User: Which surface of the Halobacterial output domain-containing protein, from Halobacteriales, does this antibody Fv cover?

Target: MSSTARDRPQSAHVFVRTEHESLSDTVVRAVSTASGLAATPSSDADLSLDPLYTVIDPDALDTMFAGGAGAGTVTFDYHGYTVTAHGSGRVVLDA

Starting Fv: VH: EVQLVESGGGLVKPGGSLKLSCTASGFTFSDHSMSWVRQTPEKRLEWVAFIFPNVEGEYYPDTVKGRFTISRDNAENTLYLQMSSLKSEDTAIYYCARGKGGDFDYWGLGTTLTVSS VL: DIQMTQSPSSLSASLGGRVTITCKASQDIINRLAWYQHKPGKGPRLLIHYASKLEPGIPSRFSGSGSGRDYSFSISNLEPEDVATYYCLQRENGYSFGAGTKLELK

Computed backbone of the complex, before any changes:
């Protein structure tokens, strides 16, 4: 049975927003990393994620969590993960 | 046609509570984030609450956090704002606003809350 | 918190004329800015989103421009129905409105 170049690592449940990344970008990167699906379609990608907007408004997510307005958490399902995004910039995935 | 109709405004004493409603029609309510935005007597606009359409996620500015609760009933196409511990500075016209890409593309006519001794 | 400084607070102009309203943000908002028109007894109306993009059904005599912290909104060929108060709104970090600009005709 084949394995991909990257199975879901045991320590990959928590991702943190980088300085130049929006929270919605962090969510996409987290789920891309955990699932092995490409963040966007490309000629080199096997399969890619459904667009984030199919499950949550990424502009609203970024506006609400950009550092002060209504900070807290939001939880939603995306590609079989329960995603919890935190106002701190942490993204937690549960399978 | 998109319609948003707010109701439930009135006169309340400081420390009191009041629940506003907004009935939506002319669009698929459960597809849209919703907000409450208020206009003060000084004609300033202030965002006061946001809710996602189908997920747990409600957000507030510090000025109302802990006192206001936004909620929605997608089966009844209705948005709510529960307000408690009301202060005189909460006096305003409260608008229900539909979200689109982070902006507010449709608004109701508003309902007036007056908080006065 | 992002502060929006909107100027002027009021202005008066002639029919057929042109006006320009500005909003300055306390930090870069990367074009995450909208312009609204508000008339008494009605809800605000979205005119422009993402700094410069006209909403469907809005006349092309309304325009927006800017980047970074500095944004402008203009109305050309002023008509009587343009009498209103205009607000900018940033959505980069929460929501903050400018204080508004009341437009009157001479």
């Amino acid at each position: 049975m084949s394995s991909t170049a990257r199975d879901r690592p045991q320590s990959a449940h928590v991702f943190v927003r980088t300085e130049h990344e929006s929270l919605s970008d962090t969510v996409v990167r987290a789920v891309s990393t955990a699932s092995g699906l490409a963040a966007t379609p490309s000629s080199d990608a096997d399969l890619s994620l459904d667009p984030l907007y199919t499950v949550i408004d990424p502009d609203a997510l970024d506006t609400m969590f950009a550092g002060g307005a209504g900070a807290g958490t939001v939880t939603f399902d995306y590609h079989g993960y329960t995603v919890t995004a935190h106002g701190s910039g942490r993204v937690v995935l549960d399978a | 046609e998109v319609q948003l109709v707010e109701s439930g405004g009135g006169l309340v004493k400081p420390g009191g509570s009041l629940k506003l409603s907004c009935t939506a029609s002319g669009f698929t309510f459960s597809d849209h984030s919703m907000s409450w935005v208020r206009q003060t007597p000084e004609k300033r606009l202030e965002w006061v609450a946001f809710i996602f359409p189908n997920v747990e996620g409600e957000y507030y500015p510090d000025t109302v956090k802990g006192r206001f609760t936004i909620s929605r009933d997608n089966a009844e196409n209705t948005l709510y704002l529960q307000m408690s511990s009301l202060k005189s500075e909460d006096t305003a016209i409260y608008y229900c606003a539909r979200g689109k890409g982070g902006d507010f593309d449709y608004w109701g006519l508003g309902t007036t809350l007056t908080v006065s001794s | 918190d992002i502060q929006m400084t909107q100027s002027p607070s009021s202005l008066s102009a002639s029919l057929g004329g042109r006006v320009t309203i500005t909003c300055k943000a306390s930090q870069d908002i990367i074009n995450r800015l909208a312009w609204y028109q508000h008339k008494p007894g009605k809800g605000p109306r979205l005119l422009i989103h993402y700094a410069s993009k006209l909403e469907p059904g809005i006349p092309s005599r309304f325009s927006g421009s800017g980047s970074g912290r500095d944004y402008s909104f203009s109305i050309s060929n002023l008509e009587p129905e343009d009498v209103a108060t205009y607000y900018c709104l940033q959505r980069e970090n929460g929501y903050s409105f400018g204080a508004g600009t009341k437009l009157e005709l001479k």

Advisor: It covers a helical stretch around Ala60, Met64 and Phe65, the preceding loop, and a strand around Val74. Binder residues carry H: or L: for heavy or light chain, target residues have no prefix, and numbering is sequential along each chain. All structures and outcomes here are computed, not measured.

User: What does L:Asn93Gln do?

Advisor: The asparagine, in CDR-L3, only grazes Thr63, Ala66 and Gly67. Predicted binding is stronger, so this becomes the incumbent, the design the next step builds on. Glutamine rests against Ala66, probably thanks to its extra reach.

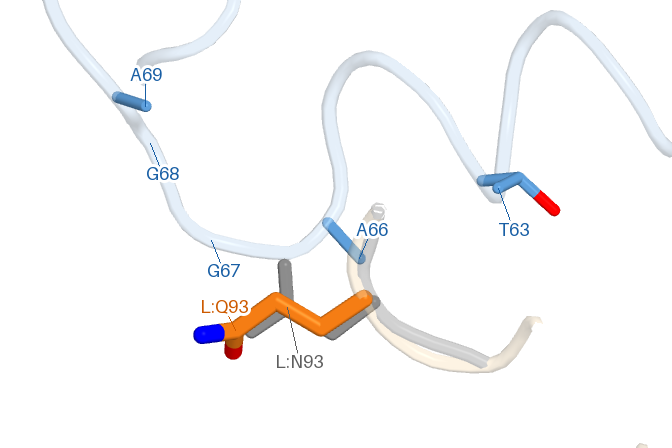
L:Asn93Gln, old side chain gray and new orange, with target residues including Thr63, Ala66 and Gly67 in blue. These views use one predicted model apiece and draw its polar contacts as dashes; the description keeps to bonds found in a majority of the models.

User: And L:Gly94Gln next door?

Advisor: Glycine makes a backbone-to-backbone hydrogen bond with Thr63. The variant scores above the incumbent and replaces it. That bond persists, while L:Gln93 loses its packing on Ala66, so the contacts leave the gain unexplained.

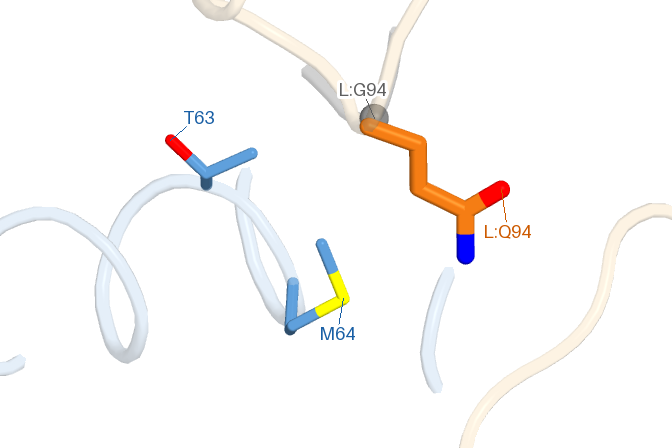
L:Gly94Gln beside Thr63 and Met64.

User: What about H:Ser33Glu in CDR-H1?

Advisor: Serine just brushes Asp57. The substitution is predicted to boost binding and is kept. Glutamate packs against Asp57 and Ala60, which may outweigh both the closeness of two negative charges and the loss of L:Arg91's packing on Asp59.

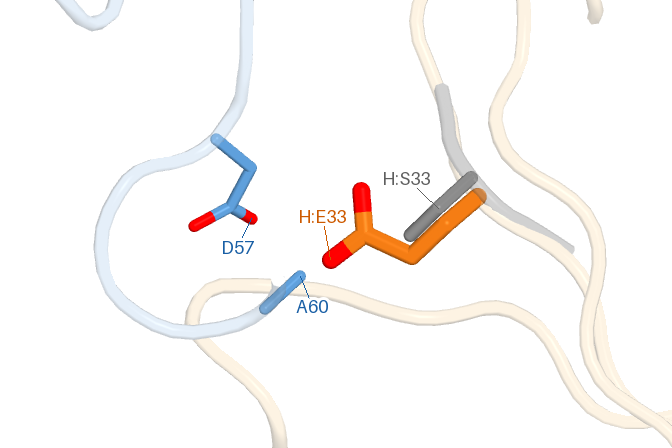
H:Ser33Glu beside Asp57 and Ala60.

User: How does H:Glu33Trp + H:Phe52Ile + H:Tyr59Leu fare?

Advisor: The glutamate meets Asp57 and Ala60. In CDR-H2, H:Phe52 lies against Ile56, Ala60 and Val74, while H:Tyr59 contacts Met64, Phe65 and the Thr73 backbone. The combination scores far below the incumbent and is dropped. No reliable pose emerges; losing two rings from the hydrophobic patch may matter, but no single substitution can be blamed.

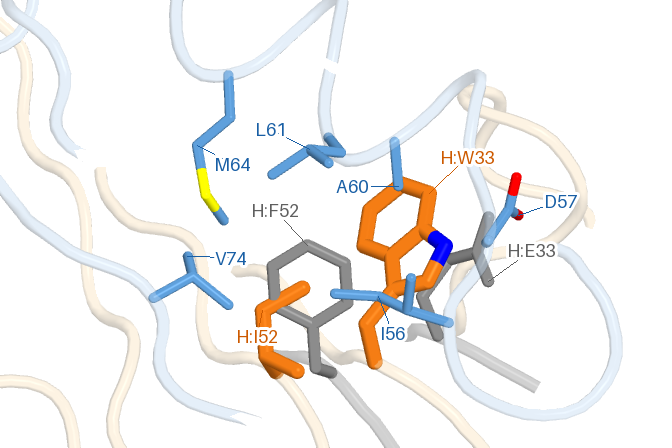
H:Phe52Ile + H:Glu33Trp among Ile56, Asp57, Ala60, Leu61, Met64 and Val74.

User: What happens with H:Asn54Arg?

Advisor: This CDR-H2 asparagine has no lasting contact with the target. Predicted binding is much weaker, so asparagine stays. Arginine finds no regular partner either, and the contacts offer no explanation.

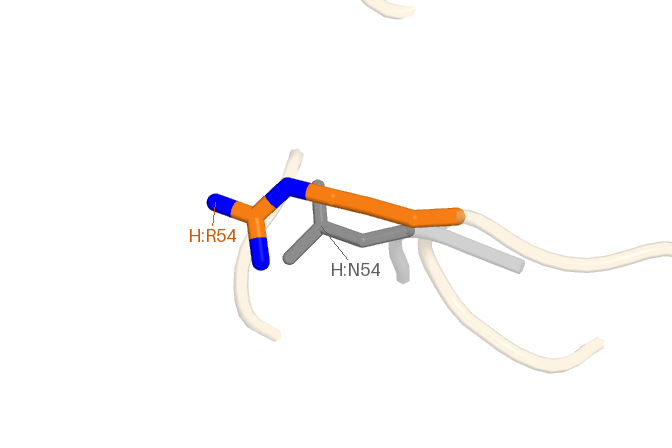
H:Asn54Arg, with no target residue near enough to draw.

User: And H:Tyr59Phe?

Advisor: Tyrosine leans on Met64 and Phe65 and hydrogen-bonds to the Thr73 backbone. Phenylalanine scores above it and is adopted. The ring keeps that packing and adds Gly72 and Val74. H:Phe52 and L:Gln94 now reach Met64, and H:Glu56 forms a backbone hydrogen bond with Thr75. Removing the hydroxyl plausibly lets the ring settle into nonpolar surroundings.

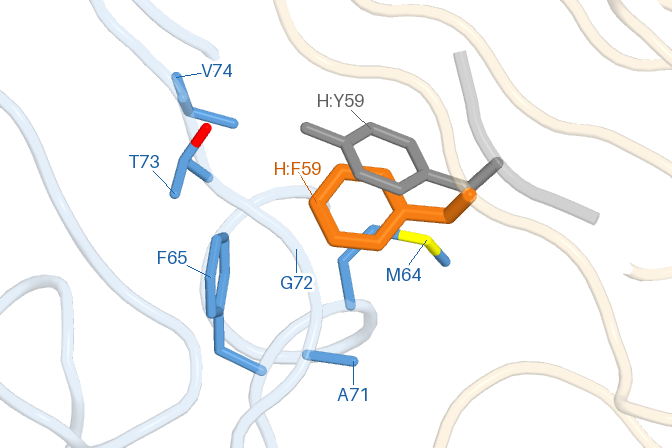
H:Tyr59Phe among Met64, Phe65, Gly72, Thr73 and Val74.

User: What does the reversal H:Glu33Ser give?

Advisor: Glutamate still sits against Asp57 and Ala60. Reverting is predicted to diminish binding, so the incumbent stands. Serine makes no consistent contact, and the bond between H:Glu56 and Thr75 disappears. Reaching the target here seems worth some charge repulsion.

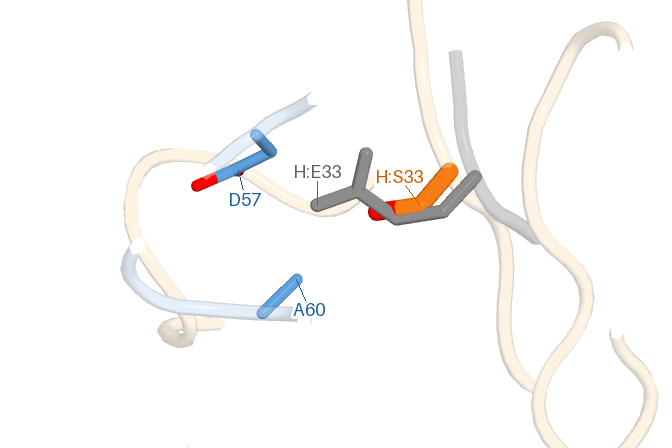
H:Glu33Ser beside Asp57 and Ala60.

User: What about H:Glu33Asp + H:Gly57Lys + L:Glu92Tyr?

Advisor: Beforehand, H:Glu33 contacts Asp57 and Ala60, H:Gly57 in CDR-H2 skims Thr73 and Val74, and L:Glu92 in CDR-L3 grazes Asp62, Thr63 and Ala66. Predicted binding is stronger, and all three are carried forward.

Lysine lies along Phe65, Thr73 and Val74 and hydrogen-bonds to the backbones of Ala71 and Thr73. Aspartate stays near Asp57 without packing, and tyrosine remains peripheral. Nearby, H:Phe52 trades Met64 and Val74 for Phe65, H:Trp47 picks up Met64, H:Val55 picks up Val74, and H:Glu56 releases Thr75. Lysine's contacts are suggestive, but this step cannot apportion credit.

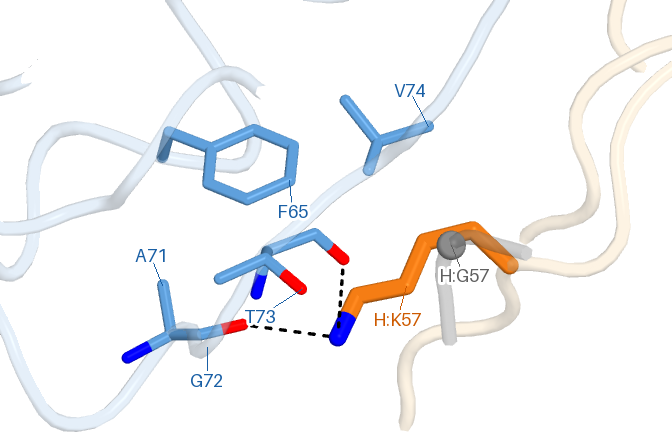
H:Gly57Lys among Phe65, Ala71, Thr73 and Val74.

User: How does H:Phe59Tyr do in this setting?

Advisor: Phenylalanine now touches Met64, Phe65 and Ala71. Tyrosine scores far below it and is rejected. It misses Ala71 without regaining the Thr73 bond, while H:Phe52 and H:Lys57 lose Phe65. The hydroxyl probably crowds a snug cluster.

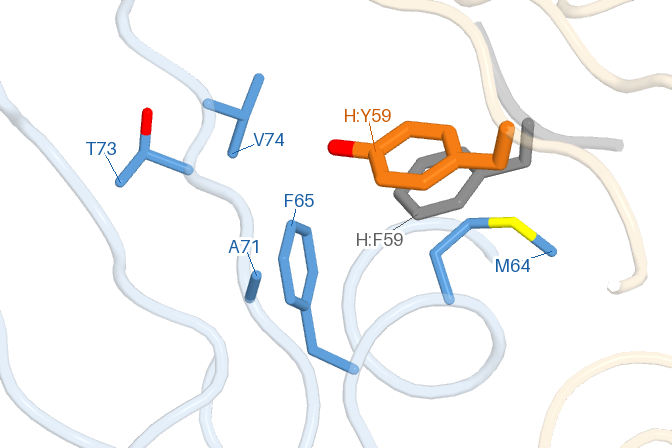
H:Phe59Tyr among Met64, Phe65, Ala71, Thr73 and Val74.

User: And H:Lys57Gly + L:Gln93Asn + L:Gln94Leu?

Advisor: Lysine spans Phe65, Ala71, Thr73 and Val74; L:Gln93 meets Ala66 and Gly67; L:Gln94 engages Thr63 and Met64. Predicted binding is much weaker, and none is kept. Glycine hardly reaches the strand, whereas asparagine retains Ala66 and bonds to the Gly67 backbone, and leucine preserves its predecessor's contacts. That points toward the missing lysine, though the step does not isolate it.

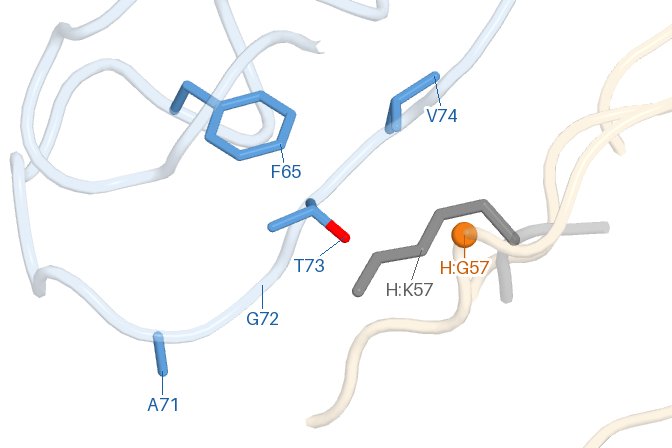
H:Lys57Gly among Phe65, Ala71, Thr73 and Val74.

User: What does H:Lys57Leu do alone?

Advisor: Lysine combines packing with hydrogen bonds to Ala71 and Thr73. Leucine scores below the incumbent and is set aside. It covers Phe65 and Val74, but its side chain cannot donate hydrogen bonds, suggesting that nonpolar contact is only part of lysine's contribution.

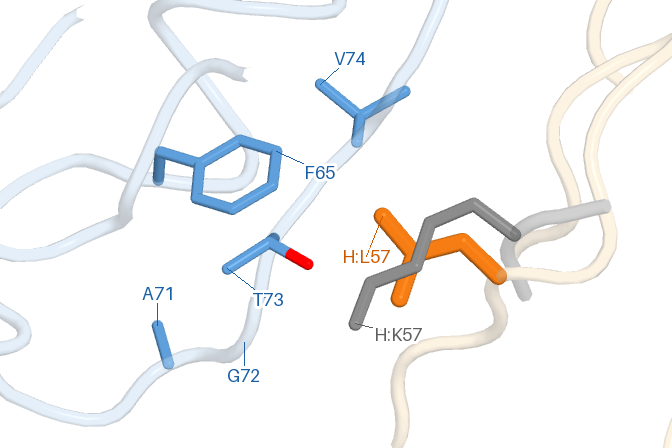
H:Lys57Leu among Phe65, Ala71, Thr73 and Val74.

User: How about L:Gln93Arg?

Advisor: Glutamine rests on Ala66 and Gly67. The substitution is predicted to diminish binding, so glutamine remains. Arginine only brushes those residues and Thr63, and heavy-chain contacts with Met64, Phe65 and Phe76 lapse. It may be too long or too charged to settle there.

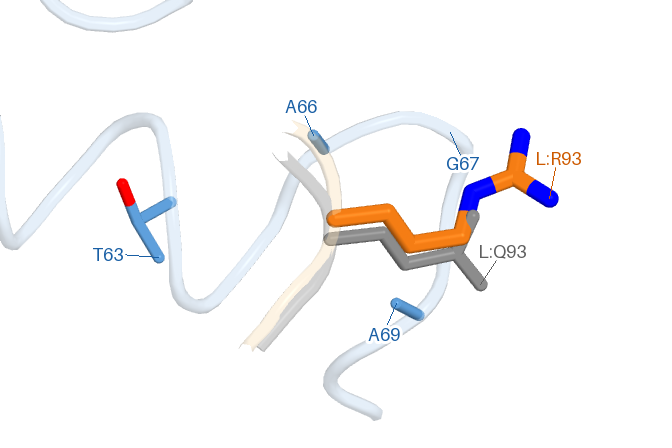
L:Gln93Arg beside Thr63, Ala66, Gly67 and Ala69.

User: And H:Phe59Trp?

Advisor: The phenyl ring fits against Met64, Phe65 and Ala71. With tryptophan, predicted binding is weaker, and the incumbent holds. The indole adds a hydrogen bond to the Met64 backbone but loses Ala71, and H:Phe52 and H:Lys57 again lose Phe65. As with tyrosine, extra bulk seems to disturb the neighbours.

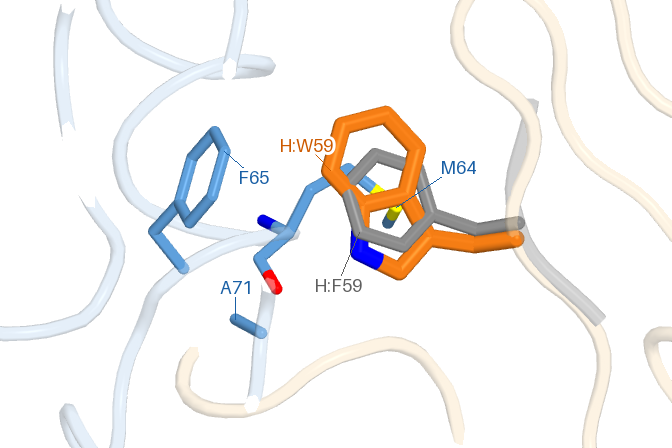
H:Phe59Trp beside Met64, Phe65 and Ala71.

User: What follows from H:Gly102Lys in CDR-H3?

Advisor: Glycine lightly touches Asp57, Asp59 and Ala60. Lysine scores far below it and is discarded. The variant has no dependable pose, so any reason is tentative: despite the nearby acids, there may be no room for a side chain, or the loop may need glycine's flexibility.

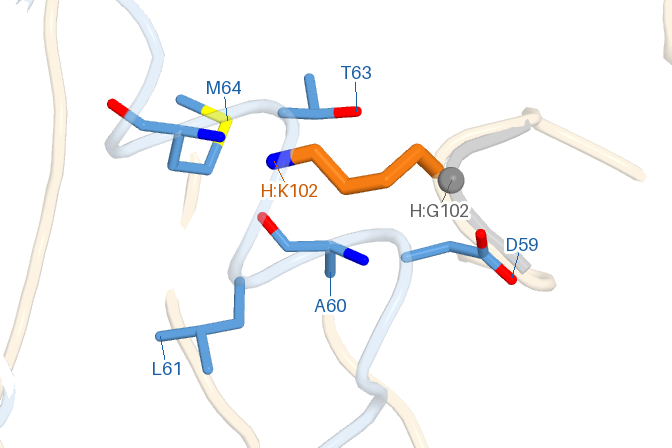
H:Gly102Lys laid onto the earlier design's pose, with Asp59, Ala60, Leu61, Thr63 and Met64.

User: What about L:Tyr92His?

Advisor: Tyrosine skims Asp62, Thr63 and Ala66. Predicted binding is essentially unchanged, and the incumbent stays. Histidine is equally peripheral, which probably explains the tolerance, although L:Gln93 slips off Gly67.

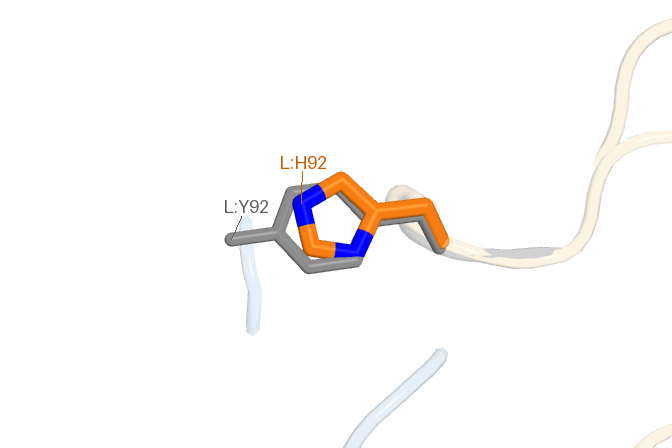
L:Tyr92His, with no target residue near enough to draw.

User: How does H:Phe52Met fare?

Advisor: The ring covers Ile56, Ala60, Leu61 and Phe65. Methionine is predicted to diminish binding and is not adopted. It retains only Ile56 and Ala60; a slim, flexible chain probably fills this broad hydrophobic patch less well.

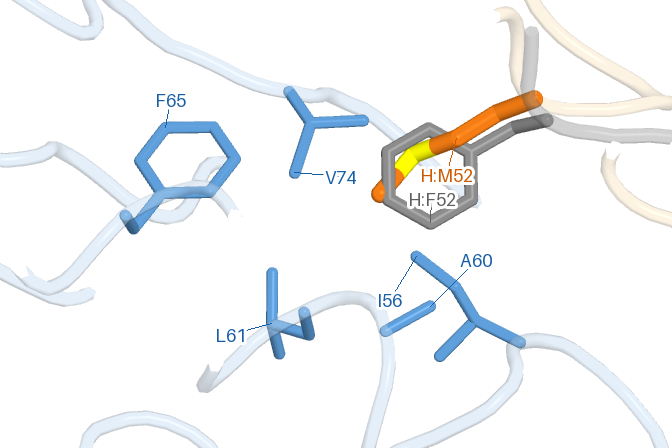
H:Phe52Met among Ile56, Ala60, Leu61, Phe65 and Val74.

User: And H:Lys57Tyr?

Advisor: Lysine runs across Phe65, Thr73 and Val74, bonding to the backbone at Ala71 and Thr73. Tyrosine scores below it, so lysine stays. The ring contacts Thr73 and Val74 but loses Phe65 and the hydrogen bonds, perhaps being too rigid to follow lysine's path.

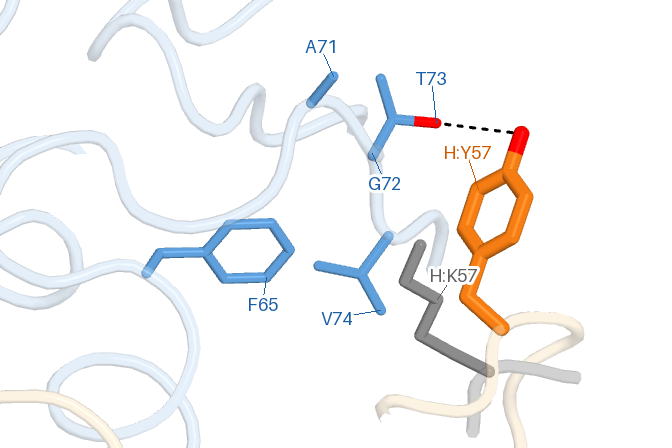
H:Lys57Tyr among Phe65, Ala71, Thr73 and Val74.

User: Which design comes out best overall?

Advisor: The one carrying H:Ser33Asp + H:Gly57Lys + H:Tyr59Phe + L:Glu92Tyr + L:Asn93Gln + L:Gly94Gln, whose predicted binding is much stronger than the starting Fv's.

Final Fv: VH: EVQLVESGGGLVKPGGSLKLSCTASGFTFSDHDMSWVRQTPEKRLEWVAFIFPNVEKEFYPDTVKGRFTISRDNAENTLYLQMSSLKSEDTAIYYCARGKGGDFDYWGLGTTLTVSS VL: DIQMTQSPSSLSASLGGRVTITCKASQDIINRLAWYQHKPGKGPRLLIHYASKLEPGIPSRFSGSGSGRDYSFSISNLEPEDVATYYCLQRYQQYSFGAGTKLELK

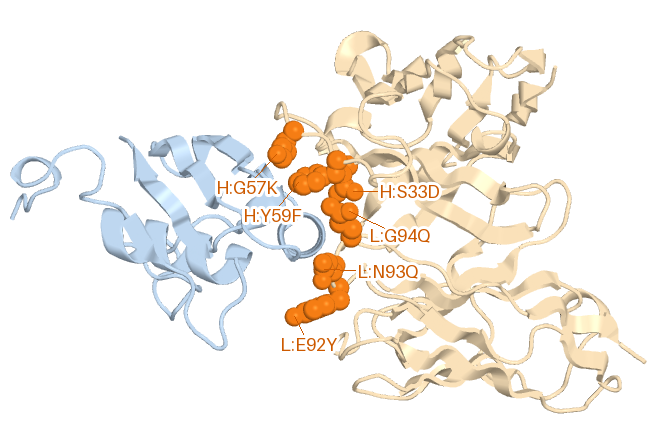
The whole final complex, target pale blue and binder pale orange, with side chains that differ from the start as orange spheres.

User: What does this target want from a binder?

Advisor: The predictions favor close-fitting aromatic cover over Ala60, Leu61, Met64 and Phe65. H:Phe52 and H:Phe59 supply it alongside H:Trp47 and H:Phe50, neither of which is varied. At H:57 they favor lysine, whose hydrocarbon stem can pack while its amine reaches the target backbone.

In the light chain, they favor glutamines at L:93 and L:94, beside the unvaried L:Tyr95 on Thr63 and Met64 and the L:Arg91 salt bridge to Asp59. L:92 accepts tyrosine or histidine. At H:33, glutamate beats serine despite neighbouring Asp57; aspartate appears only in combination, so its own effect is unknown.

The predictions disfavor a hydroxyl or larger ring at H:59, methionine at H:52, leucine or tyrosine at H:57, arginine at H:54 or L:93, and lysine at H:102. Although the site is acidic, fit appears to be a better guide than charge alone.